# Side-chain changes at the VH/VL interface with an aspartate/glutamate racemase family protein

The target is an aspartate/glutamate racemase family protein from Chelonobacter oris; the sequence shown may be one domain of it.

Target: MKTIGVIGGMSPESTALYYSKINRGVNLYLGKNHSADLLLHSVDFETIVELQKNGEWVQAGQLLAQSAVMLEKMGADGLLLAA

Starting design, VH and VL: VH: QVQLQESGPGLVKPSETLSLTCTVSGGSISIRFLNWGWIRQPPGKGLEWIGSIDHSGSTNYNPSLKSRVTISVDTSKNQFSLKMNSMTAADTAVYYCARELINIDLETGEGIILLAEYWGQGTLVTVSS VL: QSALTQPPSVSGAPGQRVAISCTGSSANIGAKYGVHWYQQLPRTAPKLLIYGNKYRSSGVPDRFSGSQSGTSASLVITGLQPEDEADYFCQSYDDSLKALVFGTGTKVTVL

Backbone model:
């Protein structure tokens, strides 16, 4: 795995923890100043929350699927969900 | 742009196992928030969801079929497959593969399968001696 | 596993209005994850027509509309055209079965 893709923003706080944990894990494994090669799409949390609350499940799912497709096209070799 | 194509034998003997493969082109099978499912339609009848598989290899099956169905994924070939044991004449149907849109309920943490977005053309499977 | 209930057939003359009901339960339509509709033209695969109760898929003309109320949903076709002659299926997620459930299907005949 070369580039890690992350879909985050749900919440921003949990995503920050994921970011730190991923980089710490890579550094512990590789040593020196190694960090993750990482692509993050942080969605607007309120956008997803409001869509689900209003029963717009398909639109919410489409936004998340679009994020996943975009990260793959940008070269992510694997996708994580920080939620 | 995503295309799905079913392949496999059109004829299966009673009590034997059906094995079908769906080849996905125009997109990766390993994408989150997309599931890969199987749906069948007996001639002149309605649609029955068989089950689906997610990006992690986790499966959901129609409870009425669960005991004889296995869905699997081969990411190296960008394919997913259906095996259905103990076939009978009642299993004669057109079998469709499909891409399913999903969501996660942020309140409960549970996965939801929403709809079948793209469908293959279907393949008729006849169960006959 | 239960199916969503639809009338077996409806018919109308060109230019007329037809409506297709879809009746479910609190576990499926009533859970409000959305009702979706598929059009199946003769000898073809189903195609997503309406999603999220009321939204049309790309290329679907605005004479197709959908709605949901309680544990039921409806697909309405106005200005009925000969090419609308097809089978129509509703679909919902069933939260108790953790499964997709389809309607029994409705054949629309254009007279």
């Amino acid at each position: 795995m070369k580039t890690i893709g992350v879909i985050g923003g749900m919440s921003p706080e949990s995503t920050a923890l994921y970011y730190s944990k991923i980089n710490r894990g890579v550094n512990l494994y590789l040593g020196k100043n190694h960090s993750a090669d990482l692509l993050l799409h942080s969605v607007d949390f309120e956008t997803i929350v409001e869509l689900q609350k209003n029963g717009e499940w398909v639109q919410a799912g489409q936004l998340l699927a679009q994020s996943a497709v975009m990260l793959e096209k940008m070269g992510a070799d694997g996708l994580l969900l920080a939620a | 742009q995503v295309q799905l194509q079913e392949s496999g034998p059109g004829l299966v003997k009673p009590s034997e196992t059906l094995s079908l493969t769906c080849t996905v082109s125009g997109g990766s099978i390993s994408i989150r928030f997309l599931n890969w499912g199987w749906i069948r339609q007996p001639p002149g009848k309605g649609l029955e969801w068989i089950g689906s598989i997610d990006h992690s290899g986790s499966t959901n099956y129609n409870p009425s079929l669960k005991s004889r169905v296995t869905i699997s994924v081969d990411t190296s070939k960008n394919q997913f497959s259906l095996k259905m044991n103990s076939m009978t004449a009642a299993d004669t149907a057109v079998y469709y593969c499909a891409r399913e849109l999903i969501n996660i309920d942020l309140e409960t943490g549970e996965g939801i399968i929403l709809l079948a977005e793209y469908w293959g053309q279907g393949t008729l499977v006849t169960v006959s001696s | 596993q239960s199916a969503l209930t639809q009338p077996p057939s409806v018919s109308g003359a060109p230019g007329q209005r037809v409506a297709i009901s879809c009746t479910g339960s609190s576990a499926n339509i009533g859970a409000k994850y959305g009702v979706h509709w598929y059009q199946q033209l003769p000898r073809t695969a189903p195609k997503l027509l309406i999603y999220g109760n009321k939204y049309r898929s790309s290329g679907v003309p605005d004479r197709f509309s959908g709605s949901q109320s309680g544990t039921s949903a409806s697909l309405v076709i106005t200005g009925l055209q000969p090419e609308d002659e097809a089978d129509y299926f509703c679909q919902s997620y069933d939260d108790s079965l953790k499964a997709l459930v389809f309607g029994t299907g409705t054949k629309v005949t254009v007279l």

Structures here are computed models, and whether a change strengthens, weakens or preserves binding is likewise a computational judgment, not a measurement. Residues are numbered sequentially along each chain, not by an antibody scheme.

## CDR-H3 against target Gln52 and Trp57

The first mutant carries D105N in VH CDR-H3. Per the model, binding after D105N, relative to the reference, moves neither up nor down. VH Asp105 packs against target Trp57, a helix residue, and Asn105 does the same. The two side chains are nearly equal in size and differ mainly in charge, so the negative charge probably contributes little here. The reference stays as it was.

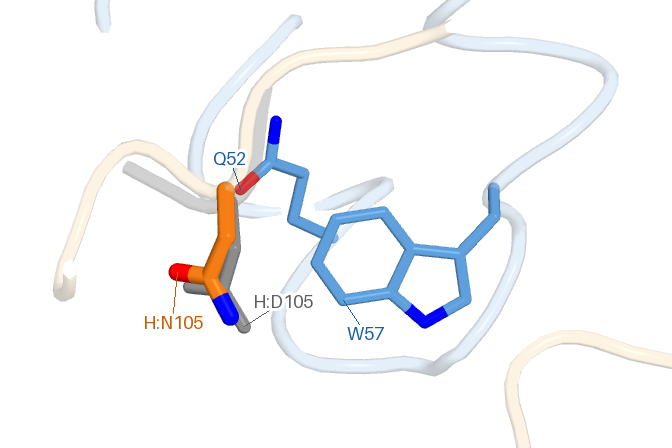
Close-up of D105N in VH, with the old side chain gray, the new one orange, and target Gln52 and Trp57 blue. Throughout, dashed lines are the polar contacts of just the one model drawn; the text counts only contacts that most of the models share.

The next change is N103S, also in VH CDR-H3. Binding to the target after N103S is predicted, tentatively, to be improved. In the reference, the Asn103 side chain hydrogen-bonds to target Gln52 and to the backbone of target Trp57, and also packs against Trp57. Ser103 only grazes Gln52, Trp57, Ala60 and Gly61. Elsewhere, VH Ser28 gains packing on target Glu72. The direct contacts shrink, so they do not explain the gain; a smaller polar group may simply be easier to accommodate. N103S is carried forward.

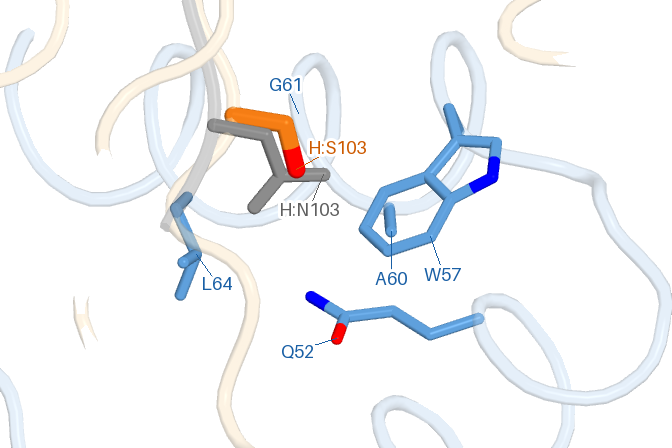
Close-up of N103S in VH, with target Gln52, Trp57, Ala60, Gly61 and Leu64.

## CDR-H1 and the VL surface

This mutant combines S28L in VH CDR-H1 with two VL changes, Y33I in CDR-L1 and Y51F in the framework. The triple mutant shows poorer predicted binding. VH Ser28 makes a backbone hydrogen bond to target Glu72 and packs on it; Leu28 keeps only the packing. VL Ile33 still packs on target Trp57, as Tyr33 did, and VL Phe51 still packs on target Val58, as Tyr51 did. VL Lys32 gains a backbone hydrogen bond to Trp57. Placing a nonpolar leucine beside charged Glu72 is a plausible cost, but the three changes came together and none can be singled out. The reference is retained.

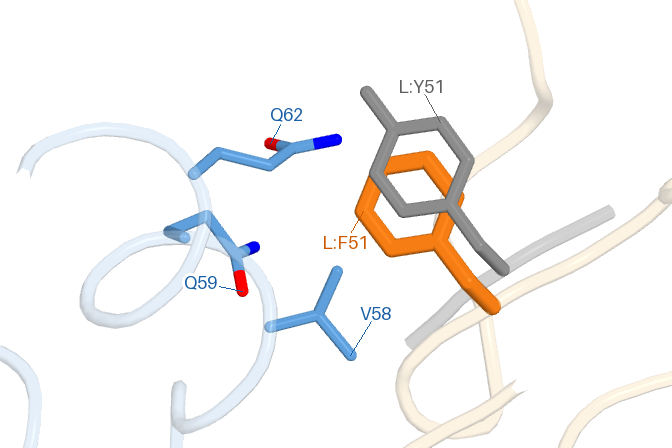
Close-up of Y51F in VL, with target Val58, Gln59 and Gln62.

## CDR-H3 positions 112 and 101

The change I112F lies in VH CDR-H3. The I112F mutant looks, in the prediction, like neither a better nor a worse binder than the reference. Ile112 packs on target Trp57, and so does Phe112. Around it, VH Leu106 gains packing on target Met10, and VL Lys32 gains both packing on Trp57 and a backbone hydrogen bond to it, while VL Tyr33 loses its packing there. Both side chains at 112 are nonpolar, which may be why the exchange is tolerated. The reference does not change.

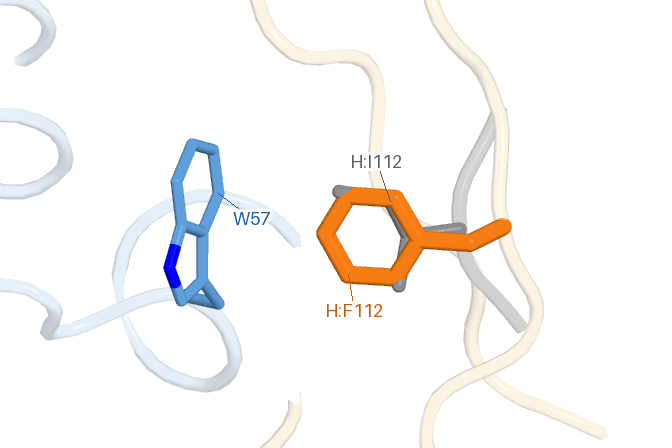
Close-up of I112F in VH, with target Trp57.

Three changes follow together: L101F in VH CDR-H3, and Y51R and G52P in VL, at the framework position before CDR-L2 and in CDR-L2 itself. Per the model, binding after L101F + Y51R + G52P, relative to the reference, moves sharply downward. In the reference, VH Leu101 packs on target Val58, Gly61 and Gln62, VL Tyr51 packs on Val58, and VL Gly52 makes only slight contact with Val58. The mutant's placement on the target is not predicted with confidence, so its new contacts cannot be read. Arg51 would put a charge where an aromatic ring met a nonpolar valine, a possible penalty, but the shares of the three changes remain unresolved. The mutant is set aside.

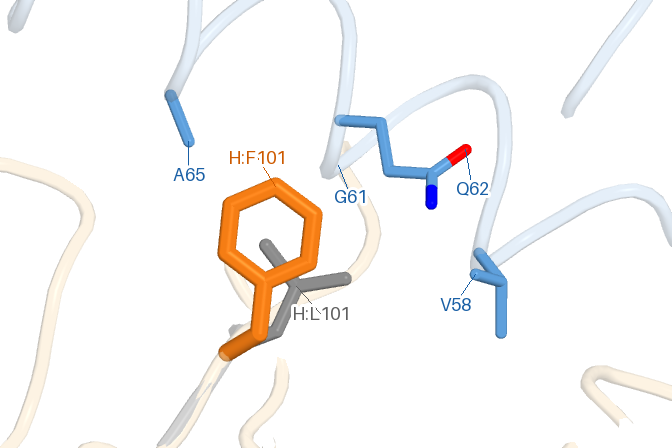
Close-up of L101F in VH, laid onto the earlier design's pose, with target Val58, Gly61, Gln62 and Ala65.

L101T changes the same CDR-H3 position alone. Binding to the target after L101T is predicted to be much reduced. Again the model offers no reliable placement, so only the reference contacts can be discussed: Leu101 against target Val58, Gly61 and Gln62. Threonine is smaller and more polar than leucine, and the likely loss is nonpolar contact with this helical surface. This single change shows that position 101 matters in the model, though it does not settle how much L101F contributed to the preceding mutant. The reference holds.

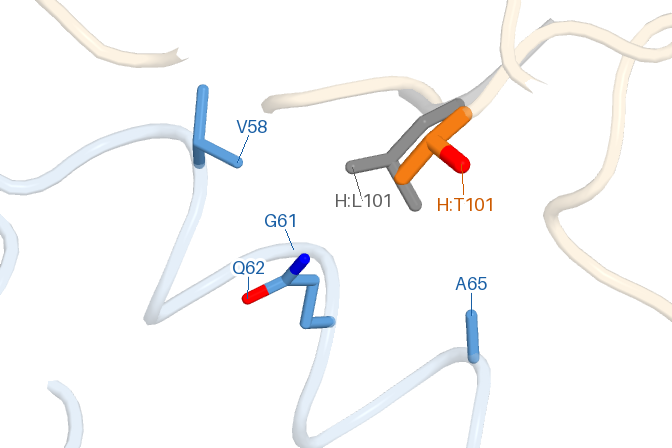
Close-up of L101T in VH, laid onto the earlier design's pose, with target Val58, Gly61, Gln62 and Ala65.

## CDR-H1 position 34, CDR-H3 position 114 and VL Tyr33

L34F is a change in VH CDR-H1. The L34F mutant shows better predicted binding. Leu34 packs on target Ala65; Phe34 packs on Ala65 and also on target Val69, both helix residues. VH Ser28 loses its packing on target Glu72. The larger aromatic side chain offers more nonpolar surface to two small nonpolar residues, which probably accounts for the gain. L34F joins N103S in the reference.

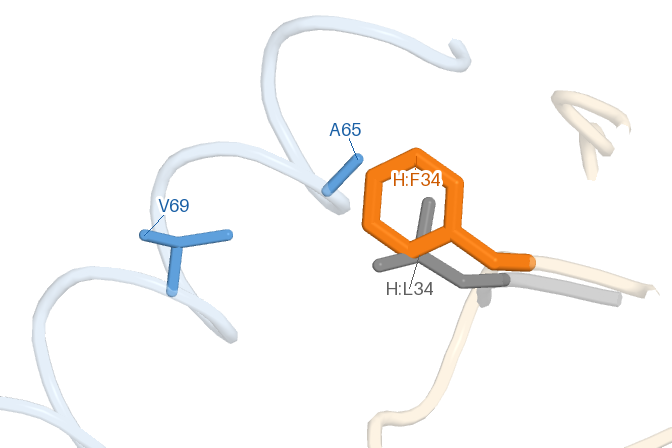
Close-up of L34F in VH, with target Ala65 and Val69.

L114I sits in VH CDR-H3. The L114I mutant looks, by prediction, like a worse binder than the reference. Leu114 packs on target Trp57 and Val58, and Ile114 packs on the same two residues. Leucine and isoleucine match in size and polarity, and the listed contacts do not explain the decline. The change is not kept.

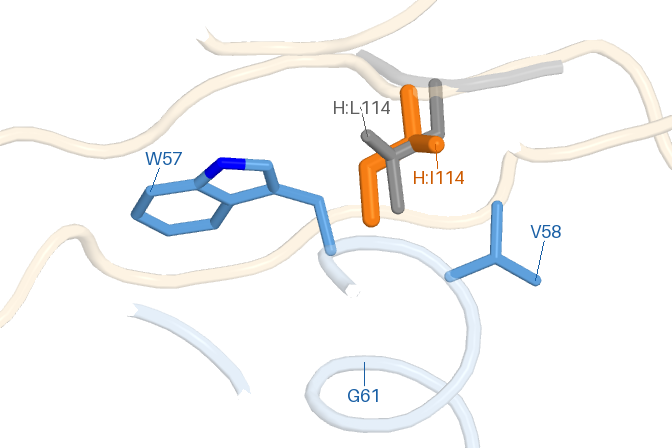
Close-up of L114I in VH, with target Trp57, Val58 and Gly61.

Y33I, in VL CDR-L1, is now made by itself. Per the model, binding after Y33I, relative to the reference, moves neither up nor down. Tyr33 packs on target Trp57, and Ile33 does too. Nonpolar contact appears sufficient here, without an aromatic ring or a hydroxyl. The result also suggests that Y33I was not the main burden in the earlier triple mutant, although the reference has since gained L34F. Tyr33 remains.

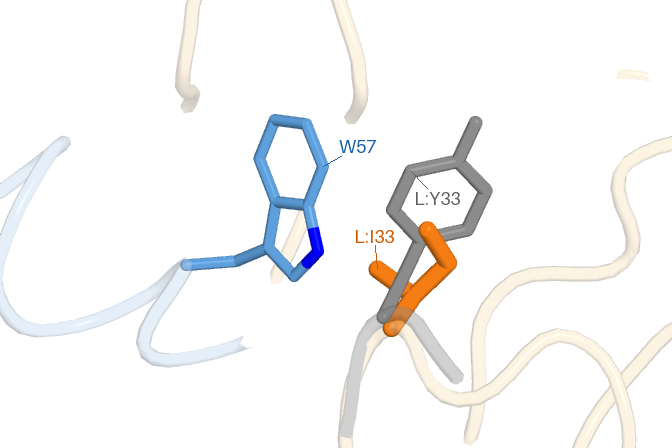
Close-up of Y33I in VL, with target Trp57.

## CDR-H1 position 32 and the target strand

R32S is a change in VH CDR-H1. Binding to the target after R32S is predicted, tentatively, to be improved. Arg32 packs on target Leu79 and Leu81, two strand residues; Ser32 makes only light contact with target Ala68 and Leu79. The neighbors shift: VH Ile31 gives up Ala68 and Val69 for Asp77 and Gly78, VH His55 in CDR-H2 begins packing on Leu79, and VH Phe33 loses its packing on Ala65. A charged arginine is a poor match for two leucines, so removing it may outweigh the lost contact. R32S enters the reference.

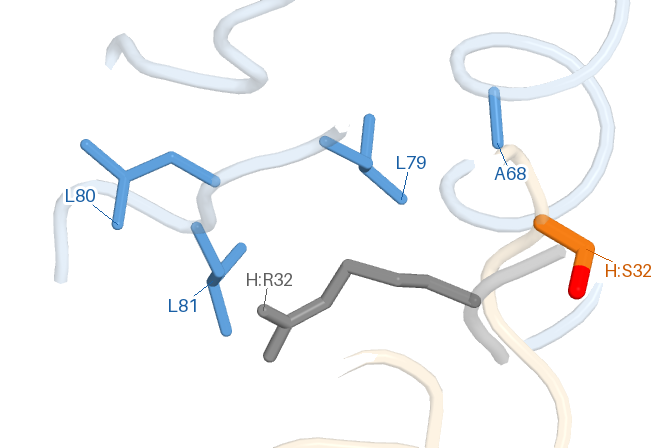
Close-up of R32S in VH, with target Ala68, Leu79, Leu80 and Leu81.

## CDR-H3 positions 111, 114 and 112

The next mutant joins G111I and L114I in VH CDR-H3 with I29V in VL CDR-L1. The triple mutant shows better predicted binding. VH Gly111 has no steady contact with the target, and Ile111 just reaches target Leu81. Leu114 packs on target Trp57 in this reference, while Ile114 packs on both Trp57 and Val58. VL position 29 has no steady contact before or after. Elsewhere, the VH His55 side chain gains a hydrogen bond to the backbone of target Leu79, and VH Ile104 gains packing on target Met10. Added nonpolar contact may help, but the credit cannot be divided: L114I alone was unfavorable in an earlier reference. All three changes are carried forward.

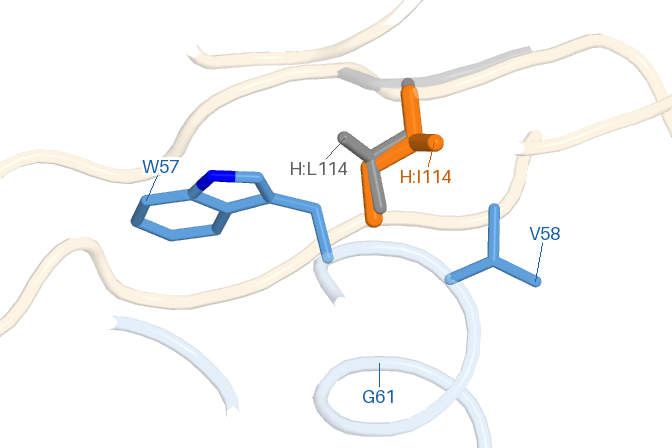
Close-up of L114I in VH, with target Trp57, Val58 and Gly61.

I112T returns to a CDR-H3 position already tried with phenylalanine. The I112T mutant looks, in the prediction, like a much worse binder than the reference. Ile112 now touches target Trp57 only lightly, and Thr112 has no steady contact. VH Ser28 gains a backbone hydrogen bond to target Glu72, VH Ile31 exchanges packing on Asp77 for Leu79, and VH Phe33 exchanges Leu81 for Ala65. VH His55 loses its hydrogen bond to the backbone of Leu79. Threonine is more polar than isoleucine or phenylalanine, which may explain the direction, but the modest direct contact does not account for the size of the drop. The reference stands.

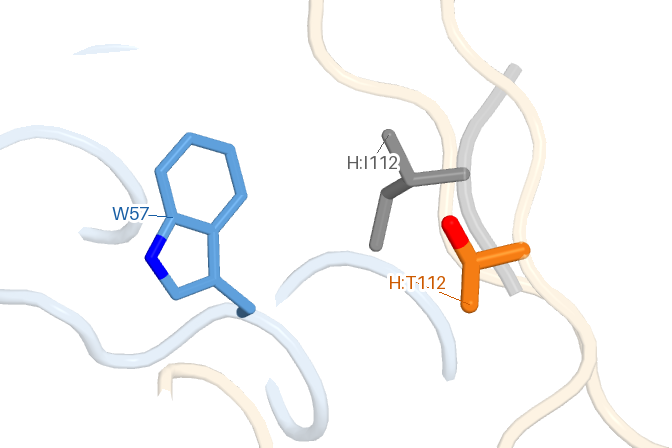
Close-up of I112T in VH, with target Trp57.

## Aromatic and charged replacements across VH and VL

This mutant combines S32Y in VH CDR-H1, D105M in VH CDR-H3 and K32Y in VL CDR-L1. Per the model, binding after S32Y + D105M + K32Y, relative to the reference, moves far downward. VH Tyr32 packs on target Ile7, Leu79 and Leu81, where Ser32 made only light contact, and VH Met105 still packs on target Trp57. VL Lys32 had packed on Trp57 and made a backbone hydrogen bond to it; VL Tyr32 merely skims Gly55 and Trp57. VH Phe33 gains Ile7 and Ala65, VH Ile31 loses Asp77 and Gly78, and VH His55 loses its hydrogen bond to Leu79. The lost hydrogen bonds are a plausible part of the cost, but the three changes are not separated. None is kept.

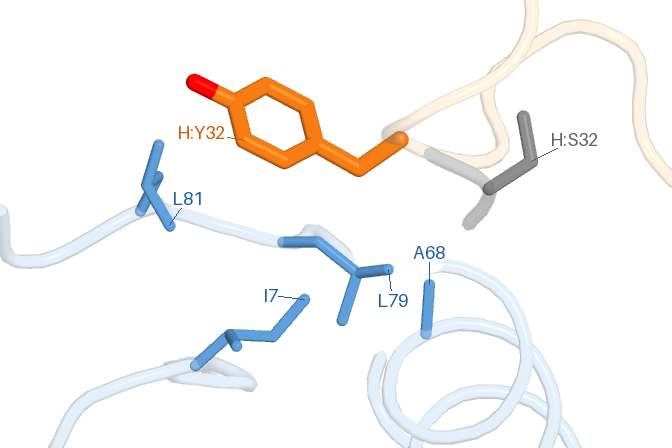
Close-up of S32Y in VH, with target Ile7, Ala68, Leu79 and Leu81.

## CDR-H3 positions 104, 101 and 106

I104L is a single change in VH CDR-H3. Binding to the target after I104L is predicted, tentatively, to be unchanged. Ile104 packs on target Met10 and Leu81 and makes a backbone hydrogen bond to target Gln52. Leu104 preserves all of this and adds packing on target Ala83. The two side chains are alike in size and polarity, consistent with an even exchange. Ile104 stays.

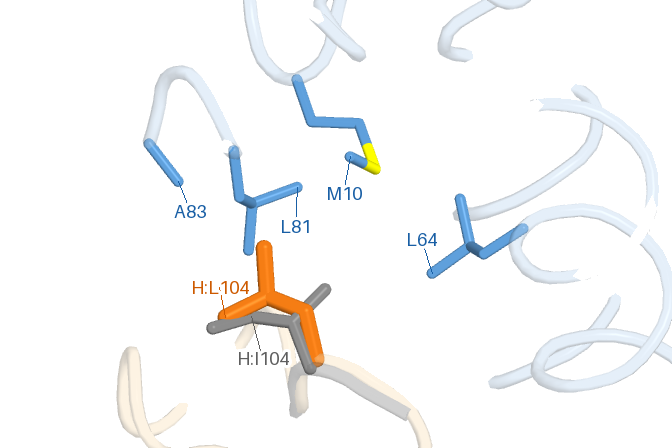
Close-up of I104L in VH, with target Met10, Leu64, Leu81 and Ala83.

Three CDR-H3 changes in VH come next: L101A, D105R and I111K. The triple mutant shows far poorer predicted binding. Leu101 packs on target Val58, Gly61 and Gln62; Ala101 has no steady contact. Arg105 still packs on target Trp57, as Asp105 did, while Lys111 loses the light touch Ile111 had on target Leu81. VH Ile104 also loses packing on Met10, and VL Lys32 loses packing on Trp57. Alanine's small size probably costs nonpolar contact, in line with L101T, but the other two changes may contribute. The reference is unchanged.

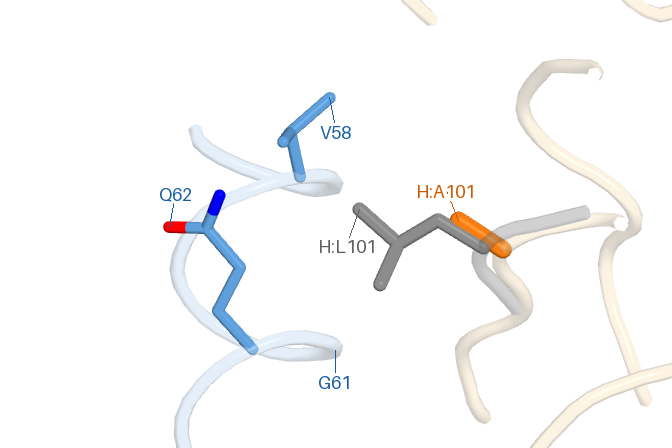
Close-up of L101A in VH, with target Val58, Gly61 and Gln62.

L106I is another single change in VH CDR-H3. The L106I mutant looks, by prediction, like neither a better nor a worse binder than the reference. Leu106 packs on target Met10, Phe45, Ile48, Val49 and Gln52 and makes a backbone hydrogen bond to Gln52. Ile106 loses only Met10. With size, polarity and most contacts preserved, an even result is unsurprising. Leu106 remains.

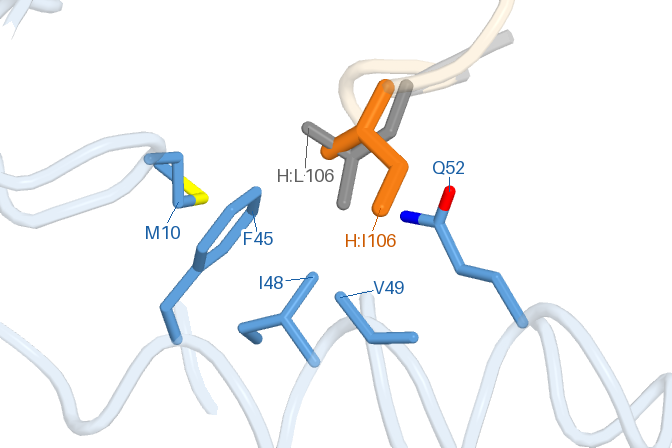
Close-up of L106I in VH, with target Met10, Phe45, Ile48, Val49 and Gln52.

## The overall best design

The best design is the reference that took in G111I, L114I and VL I29V, on top of N103S, L34F and R32S. Its predicted binding is far better than that of the starting design.

Best design, VH and VL: VH: QVQLQESGPGLVKPSETLSLTCTVSGGSISISFFNWGWIRQPPGKGLEWIGSIDHSGSTNYNPSLKSRVTISVDTSKNQFSLKMNSMTAADTAVYYCARELISIDLETGEIIIILAEYWGQGTLVTVSS VL: QSALTQPPSVSGAPGQRVAISCTGSSANVGAKYGVHWYQQLPRTAPKLLIYGNKYRSSGVPDRFSGSQSGTSASLVITGLQPEDEADYFCQSYDDSLKALVFGTGTKVTVL

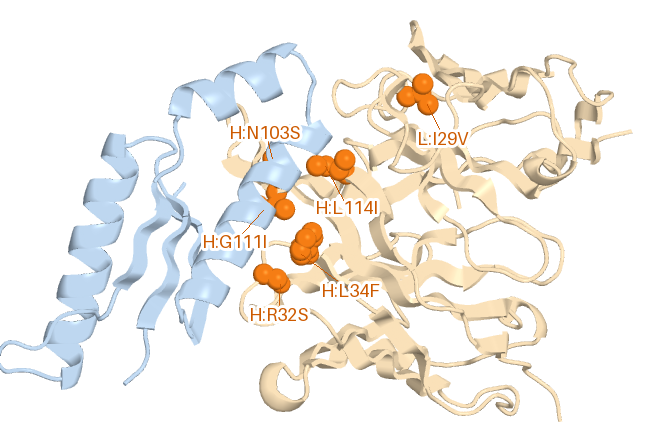
The whole final complex, with the target pale blue, the binder pale orange, and the side chains that differ from the start shown as orange spheres.

## What this target wants from a binder

The predictions favor a largely nonpolar VH surface, supported by a few hydrogen bonds. In CDR-H3, position 101 calls for a nonpolar side chain of leucine's size against target Val58, Gly61 and Gln62. Threonine alone is strongly unfavorable, and the mutants with alanine or phenylalanine also fall far, though with other changes present. Position 112 accepts isoleucine or phenylalanine but not threonine. Positions 104 and 106 accept either leucine or isoleucine, with their backbone hydrogen bonds to target Gln52 intact.

At position 103, serine is favored over asparagine, and in the best model it hydrogen-bonds to Gln52. Position 105 tolerates the loss of its charge. Position 114 is ambiguous: isoleucine is unfavorable alone, yet present in the best design.

In CDR-H1, phenylalanine is favored at 34, beside target Ala65. Position 32 favors small, uncharged serine over arginine near the target leucines; tyrosine there was tried only in a poor combination. On VL, Tyr33 can become isoleucine while still covering target Trp57. VL Lys32, with its backbone hydrogen bond to Trp57, and VL Tyr51, against Val58, are prudent to keep, although their replacements were never tested alone.

Above all, the predictions advise against shrinking or adding polarity at CDR-H3 positions 101 and 112, and against placing a charge beside target Leu79 and Leu81.